Client: Which surface of the target does this nanobody cover?

Consultant: It covers a helix, the neighbouring strand and nearby loops of YloU, a putative alkaline shock family protein from Anaerolineaceae. Every structure here, and every gain, loss or lack of change, is a computed estimate rather than a measurement.

Client: I number each chain sequentially, without an antibody scheme.

The target is: MDEYADTKGKTTIDPGVLIKIAKLTALSVPGVSKMAPGIHSVDNLVKKNYAQGVRIEVENNTVYADLYLVLKNHVDLFKTGQTVQKKVSRAITEMVGMDVGKINVHIEDIDYSKEETA

The starting nanobody is: QVQLVESGGGLVQAGGSLRLSCAASGLTKIILLMAWFRRAPGKEREFVAAIDLSSGKTLYADSVKGRFTISRDHAKNTVSLQMNSLRPEDTAVYYCAAAVSVTNGTDDDADDYNYWGQGTRVTVSA

A model of the two together, with the target as the first chain:
């Protein structure tokens, strides 16, 4: 009695879950100020695969993401982006158990303020 | 309309020096890295040096360490490559490149660089 053909579409993780994981992980990286505000594509809004500076696509159980960040001043820009890339990839693999195809990190602005959270 | 413009190439004798310059214009995005790559006749393009425009941190290919120095200019989005103790094997077309995002996550991989100059020729005679 194996009638699981119809359940394949049901096992796909909601992009909203992946977006939240990516956002929280990126914000945990030293040097990241915030997720970049604004809309990066009308197509992302329509497909509900974008929110809060994160675009997610899933194909063949493989996650592809674009992260749009604002970094703090006085940080290594590329190195900080690498760290975000690595940590988000790891979080998706370890917490969700999906493959990661590509995580692109975009630096949209630098926060020159000296504000710090207490 | 992004343009990367190299200058400073030319002919020099072995043991001599040249200084290359590259300026990026027309960018609306923040540049993370600027780098130099080179392509010798009959060979594949290879990484030479890179600099993070915010921190000033540098990276060099082993073949040029101690001889080449990449630096930021105070001019916006401008870098220089000081090439000392030049050897005939340094003969190549030198390309400037700029990265505006992190894709493969490597600063010595050409695929992480989004914009490229047309190149400037450096010829080192024996």
């Amino acid at each position: 009695m194996d009638e699981y053909a119809d359940t394949k579409g049901k096992t796909t993780i909601d992009p909203g879950v992946l977006i939240k994981i990516a956002k929280l992980t990126a914000l945990s990286v030293p040097g990241v100020s915030k997720m970049a505000p604004g809309i990066h594509s009308v197509d992302n809004l329509v497909k509900k695969n974008y929110a809060q500076g994160v675009r997610i696509e899933v194909e063949n159980n493989t996650v592809y993401a674009d992260l749009y960040l604002v970094l703090k001043n006085h940080v290594d820009l590329f190195k900080t982006g690498q760290t975000v890339q690595k940590k988000v990839s790891r979080a998706i693999t370890e917490m969700v158990g999906m493959d990661v195809g590509k995580i692109n990190v975009h630096i949209e602005d630098i926060d020159y303020s000296k504000e710090e959270t207490a | 309309q992004v343009q990367l413009v190299e200058s400073g190439g030319g002919l020099v004798q072995a043991g001599g020096s040249l200084r290359l310059s590259c300026a990026a214009s027309g960018l609306t995005k923040i540049i993370l890295l600027m780098a130099w790559f080179r392509r010798a006749p009959g060979k594949e393009r290879e990484f030479v040096a890179a600099i993070d425009l915010s921190s000033g941190k540098t990276l060099y290919a082993d073949s040029v360490k101690g001889r080449f120095t990449i630096s930021r200019d105070h001019a916006k989005n401008t870098v220089s490559l000081q090439m000392n103790s030049l050897r005939p094997e340094d003969t190549a077309v030198y390309y400037c490149a700029a990265a505006v995002s992190v894709t493969n996550g490597t600063d010595d991989d050409a695929d992480d660089y989004n914009y490229w100059g047309q190149g400037t020729r450096v010829t080192v005679s024996a």

Each mutant is compared with the parent sequence, meaning the best so far. What happens with threonine in place of the binder's Ser101, a CDR3 residue resting against target His106?

Consultant: The modelled interaction gets weaker, and no reliable pose emerges. The extra methyl group may be awkward in this setting, but the contacts don't establish why.

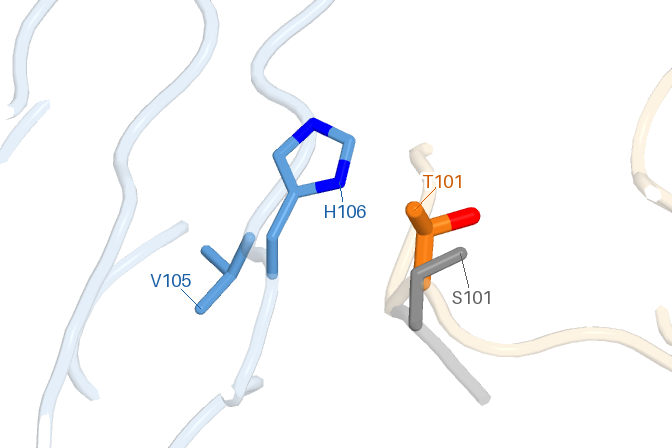
Binder Ser101 (old side chain, gray) becomes threonine (new, orange) beside target Val105 and His106 (blue). In every panel, a dashed line is a polar contact in that particular model; the text counts only contacts that most of the models share.

Client: What about leucine in place of Ile30, aspartate in place of Val102 and valine in place of Thr106? Binder Ile30 touches target Asp109 and Ile110, and binder Thr106 grazes the helix. Binder Val102 sits against target Phe78, Gly81 and Gln82, with a backbone hydrogen bond to target Val105.

Consultant: They are predicted to impair binding severely, leaving no dependable pose. Burying a charge in valine's largely nonpolar site is a plausible cause, though no substitution is isolated.

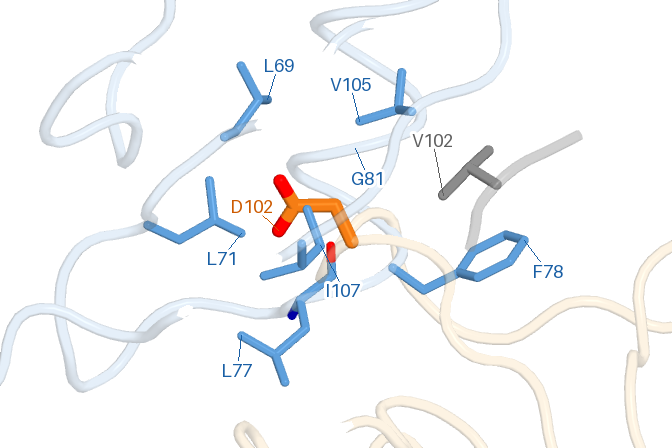
Aspartate in place of binder Val102, overlaid on the parent's pose near target Phe78, Gly81 and Val105.

Client: And glycine in place of binder Asn104, which only brushes target Gln85?

Consultant: That is predicted to be strongly deleterious, with the binder's placement uncertain. So faint a contact doesn't explain it; perhaps glycine makes CDR3 too flexible.

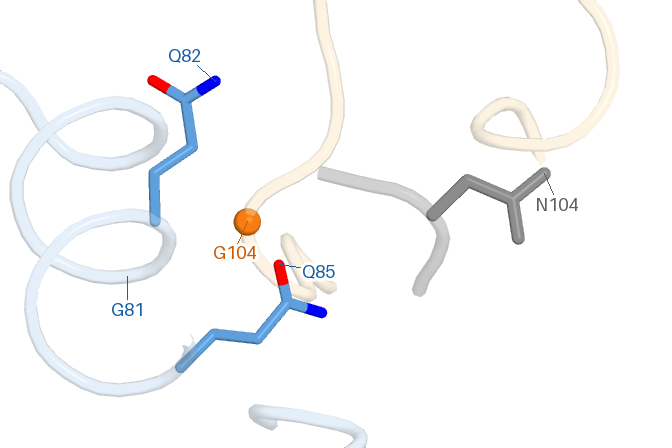
Glycine in place of binder Asn104, overlaid on the parent's pose near target Gln82 and Gln85.

Client: In CDR1, Leu32 nestles against target Leu77, Phe78 and Ile107. How does tyrosine in place of Leu32 fare?

Consultant: The modelled interaction gets much weaker, without a trustworthy pose. This hydrophobic patch probably fits leucine better than a bulky ring bearing a hydroxyl.

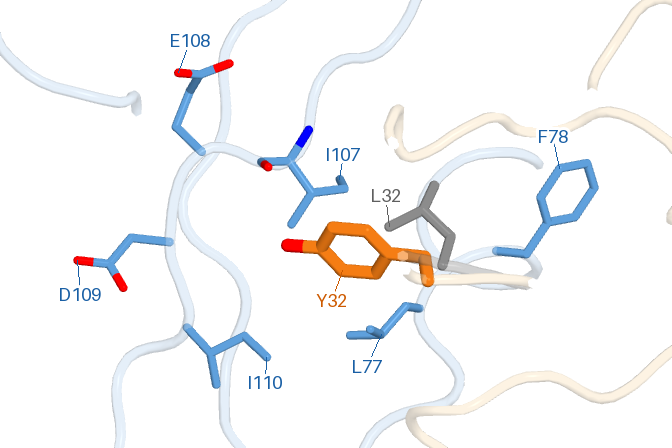
Tyrosine in place of binder Leu32, overlaid on the parent's pose near target Leu77, Phe78 and Ile107.

Client: Consider isoleucine in place of Ser54, aspartate in place of Ser101 and asparagine in place of Val102. Ser54, in CDR2, touches target Leu77 and hydrogen-bonds to the backbone of target Val75; the other two meet the target's strand.

Consultant: Predicted binding is badly impaired, and the new contacts are uncertain. Losing the Ser54 hydroxyl or making binder position 102 polar could each contribute.

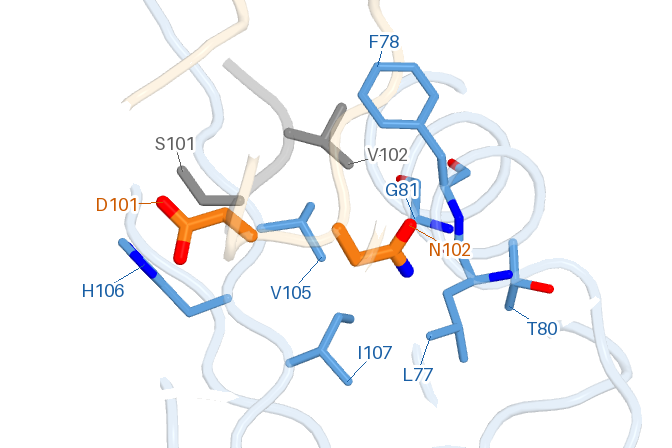
Asparagine and aspartate in place of binder Val102 and Ser101, overlaid near target Phe78, Val105 and His106.

Client: What of glutamate in place of Asp52, glycine in place of Ser55 and proline in place of Thr106? Binder Asp52 hydrogen-bonds to the target backbone at Leu77 and Phe78, binder Ser55 bonds to target Asp76, and binder Thr106 skims the helix.

Consultant: The combination is predicted to be highly deleterious and yields no convincing pose. The longer glutamate might miss those backbone bonds, or proline might distort CDR3.

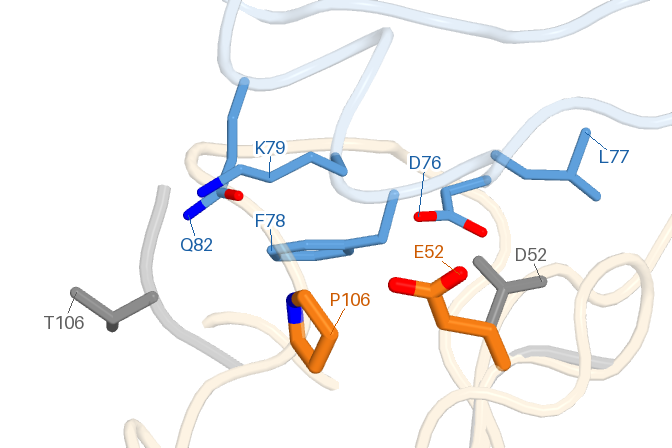
Glutamate and proline in place of binder Asp52 and Thr106, overlaid near target Asp76, Phe78 and Gln82.

Client: Suppose the binder has arginine in place of Ile30, asparagine in place of Leu32 and glycine in place of Ser55. The originals touch the target around Ile110, Leu77 and Asp76, respectively.

Consultant: A far weaker modelled interaction follows, with no settled pose. Making two hydrophobic CDR1 contacts polar is a likely cost, although the effects can't be separated.

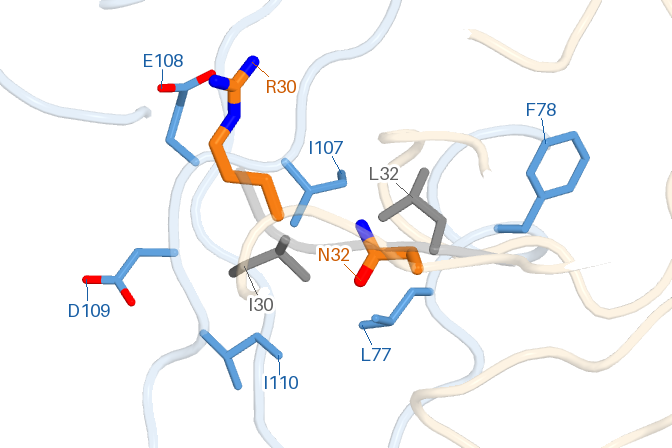
Arginine and asparagine in place of binder Ile30 and Leu32, overlaid near target Leu77, Ile107 and Ile110.

Client: How about leucine in place of Ile31, methionine in place of Leu33 and lysine in place of Ser55? These binder residues respectively graze target Leu77, lean on target Phe78 and hydrogen-bond to target Asp76.

Consultant: This mutant is predicted to impair binding. Leucine and methionine keep similar contacts, while lysine lies along target His74, Val75 and Asp76 without serine's hydrogen bond. Binder Asp52 also loses its bond to the backbone of target Phe78. Those missing bonds may explain the decline.

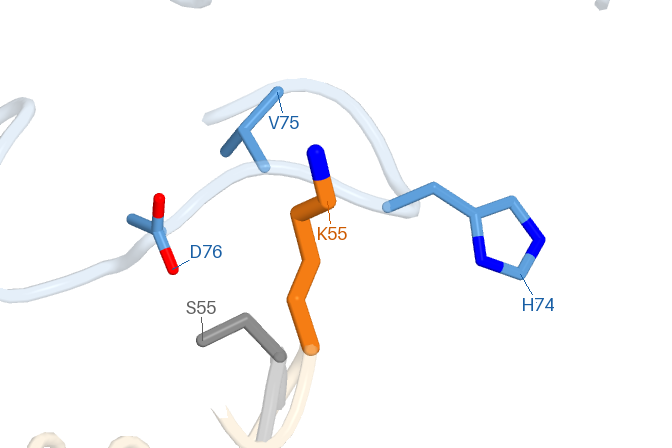
Lysine in place of binder Ser55, beside target His74, Val75 and Asp76.

Client: Take tyrosine in place of Leu32, lysine in place of Leu33 and aspartate in place of Ser101. Both binder leucines touch target Phe78, and the serine touches target His106.

Consultant: The modelled interaction gets far weaker, and its geometry is unreliable. Tyrosine is already unfavorable alone, and a charge beside the target's phenyl ring may add to the cost.

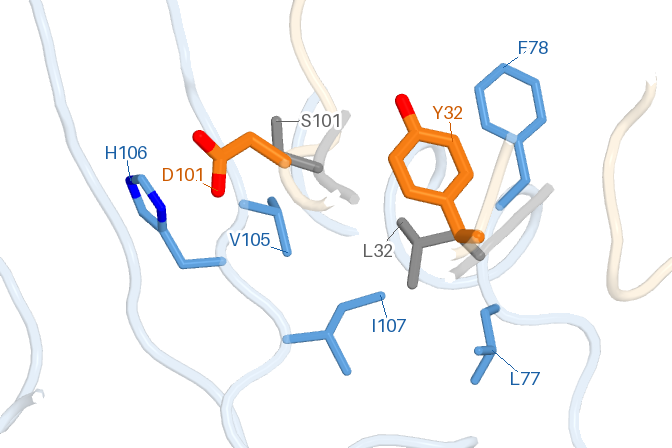
Tyrosine and aspartate in place of binder Leu32 and Ser101, near target Leu77, Phe78 and His106.

Client: What does glycine in place of binder Ser55 do alone, given serine's hydrogen bond to target Asp76?

Consultant: It is predicted to improve binding, and this mutant becomes the parent sequence. Glycine forms a backbone-to-backbone hydrogen bond with target Val75, while binder Lys57 now touches target Asp76 and bonds to it through its own backbone. Glycine probably lets CDR2 settle differently, a benefit apparently masked in the earlier combinations.

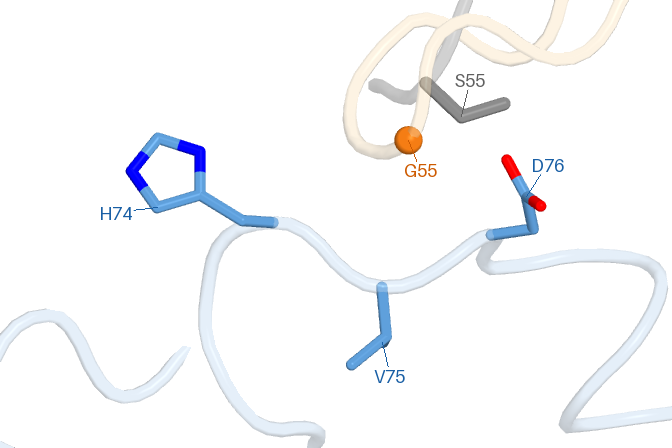
Glycine in place of binder Ser55, beside target His74, Val75 and Asp76.

Client: And arginine alone in place of binder Ile30, which lies against target Asp109 and Ile110?

Consultant: It is predicted to be very deleterious, with no clear pose. Despite the nearby aspartate, this spot seems to favor hydrophobic packing over a possible salt bridge.

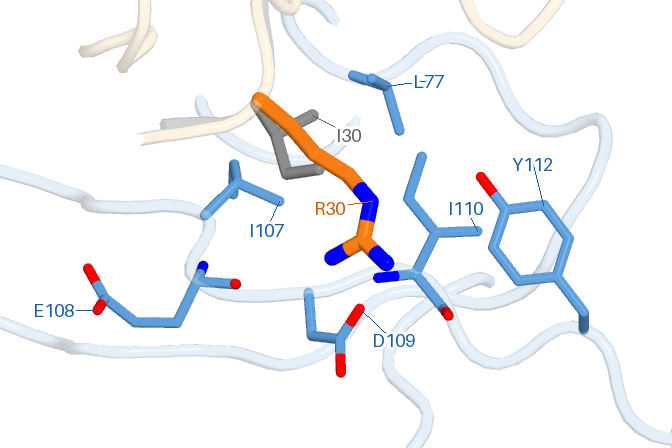
Arginine in place of binder Ile30, overlaid on the parent's pose near target Glu108, Asp109 and Ile110.

Client: Binder Leu33 contacts target Phe78. What follows from glycine in place of Leu33?

Consultant: The modelled interaction weakens sharply, and the binder can't be placed reliably. Removing the side chain presumably leaves that ring poorly covered.

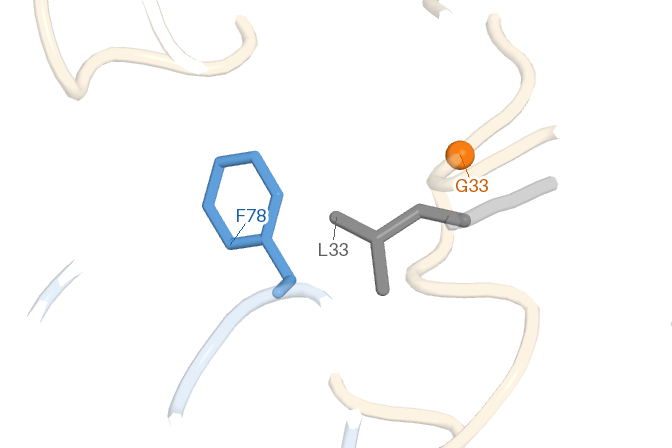
Glycine in place of binder Leu33, beside target Phe78.

Client: What about tryptophan in place of Leu53, threonine in place of Ser101 and proline in place of Asp107? Binder Leu53 has no consistent contact, binder Ser101 now just skims target Phe78, Val105 and His106, and binder Asp107 rests on target Phe78.

Consultant: Together they are predicted to be beneficial, and all three enter the parent sequence. Tryptophan makes no lasting contact, threonine meets target His106, and proline lies on target Phe78. Binder Val102 loses its contact with target Gln82, and binder Asn104 its hydrogen bond to target Lys102. Proline may suit the aromatic ring better than a carboxylate does, but the credit can't be assigned, and threonine alone is unfavorable in the starting sequence.

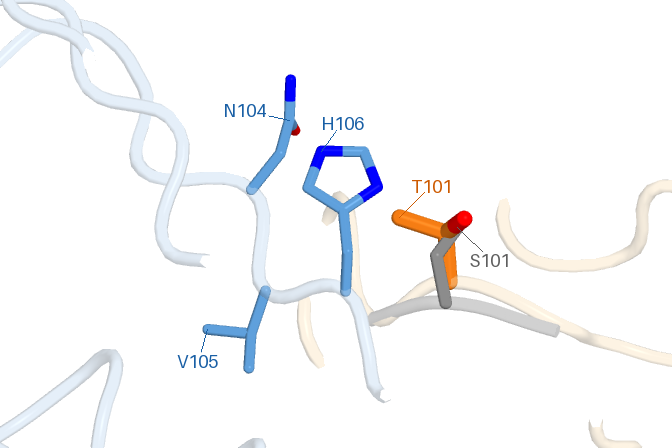
Threonine in place of binder Ser101, beside target Asn104, Val105 and His106.

Client: Binder Val102 now fits against target Phe78, Gly81 and Val105, keeping its backbone bond. How does histidine in place of Val102 compare?

Consultant: It is predicted to impair binding greatly, and no credible pose remains. The hollow beside the target's glycine is probably too tight for a larger, more polar ring.

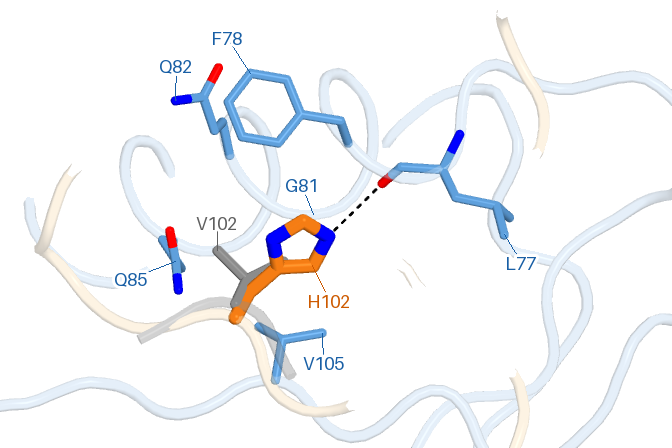
Histidine in place of binder Val102, near target Phe78, Gly81 and Val105.

Client: And glutamate in place of binder Leu33, that neighbour of target Phe78?

Consultant: The modelled interaction gets much weaker. Glutamate still reaches the ring, but binder Leu32 loses it. CDR2 contacts shift too: binder Ser54 gains hydrogen bonds to target Asp76 and the Leu77 backbone, while binder Asp52 loses its bond to the latter. A carboxylate is probably a poor cover for this nonpolar surface.

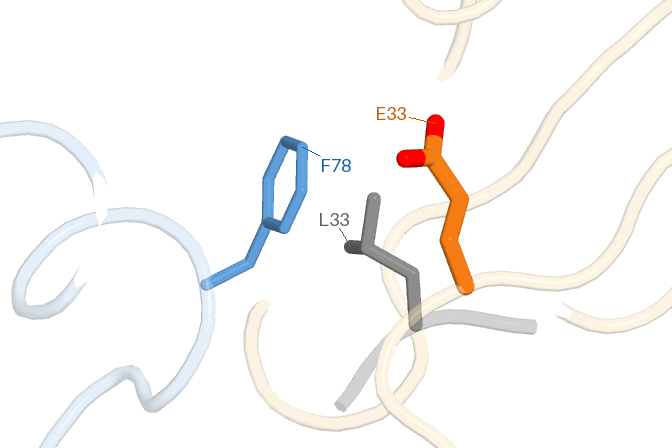
Glutamate in place of binder Leu33, beside target Phe78.

Client: In CDR3, Asp112 hardly reaches target Phe78. What happens with tyrosine in place of Asp112?

Consultant: The modelled interaction gets stronger, so tyrosine joins the parent sequence. It packs against target Phe78, and that aromatic contact is the likely benefit. Binder Ile30 also gains target Ile107, and binder Ser54 bonds to the backbone of target Leu77. Binder Asp52 trades its bonds to the target backbone and its contact with target Asp76 for packing against Phe78.

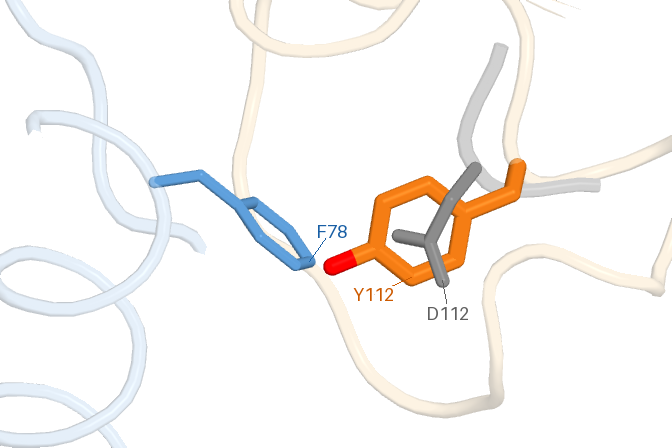
Tyrosine in place of binder Asp112, beside target Phe78.

Client: What of glutamine in place of binder Thr101, which currently touches target Asn104?

Consultant: It is predicted to be neutral, so threonine stays. Glutamine lies against target His106 and hydrogen-bonds to it, but ordering a longer side chain may offset that gain.

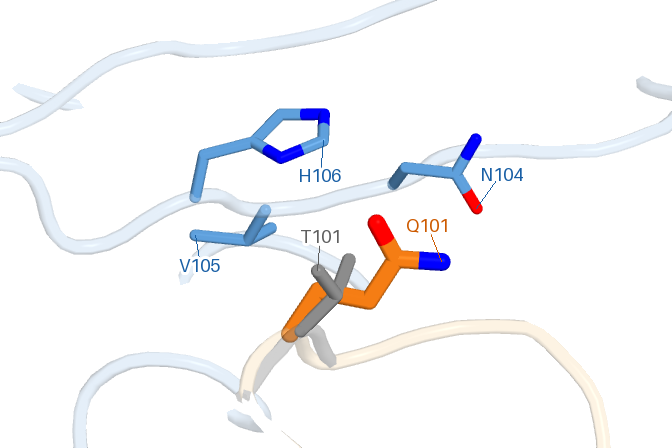
Glutamine in place of binder Thr101, beside target Asn104, Val105 and His106.

Client: And leucine in place of binder Pro107, which sits on target Phe78?

Consultant: Predicted binding is essentially unchanged, and the parent sequence keeps proline. Leucine touches the same ring, suggesting that either nonpolar side chain serves.

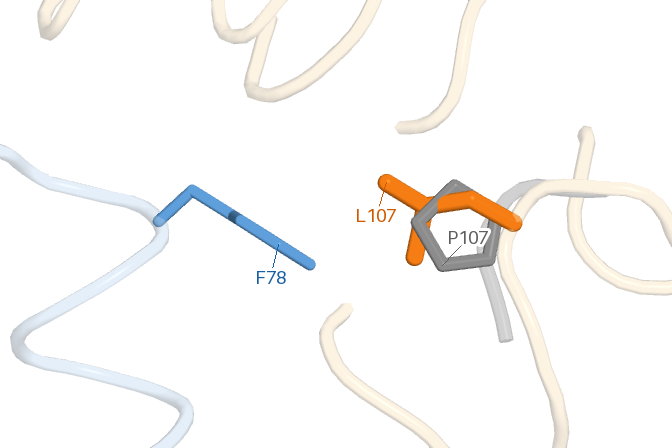
Leucine in place of binder Pro107, beside target Phe78.

Client: Which sequence ranks highest overall?

Consultant: The one carrying Trp53, Gly55, Thr101, Pro107 and Tyr112. Its predicted binding is far better than the starting nanobody's, and its interface is modelled with confidence.

Its sequence is: QVQLVESGGGLVQAGGSLRLSCAASGLTKIILLMAWFRRAPGKEREFVAAIDWSGGKTLYADSVKGRFTISRDHAKNTVSLQMNSLRPEDTAVYYCAAAVTVTNGTPDDADYYNYWGQGTRVTVSA

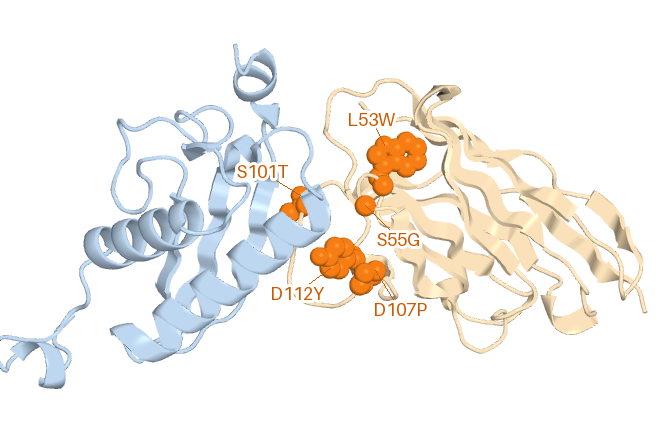
The whole complex, with the target pale blue, the binder pale orange and side chains differing from the start as orange spheres.

Client: What does this target want from a binder?

Consultant: The predictions favor a largely nonpolar collar around target Phe78, formed by binder Leu32, Leu33, Val102, Tyr112 and either proline or leucine at 107. Binder Ile30 extends that packing to target Ile107 and Ile110. Binder position 102 appears to need a compact hydrophobic side chain while its backbone pairs with target Val105.

Around that core, they favor hydrogen bonds. In the best design, binder Asn104 bonds to target Gln85 and the target backbone at Gly101 and Ile103, binder Thr103 to target Gln85 and Asn104, and binder Ser54 to the backbone of target Leu77. Glycine is preferred to serine at binder position 55, while 101 accepts threonine or glutamine in this background.

On the binder, the predictions argue against arginine at 30, tyrosine at 32, glycine or glutamate at 33, bulky or polar residues at 102, and glycine at 104.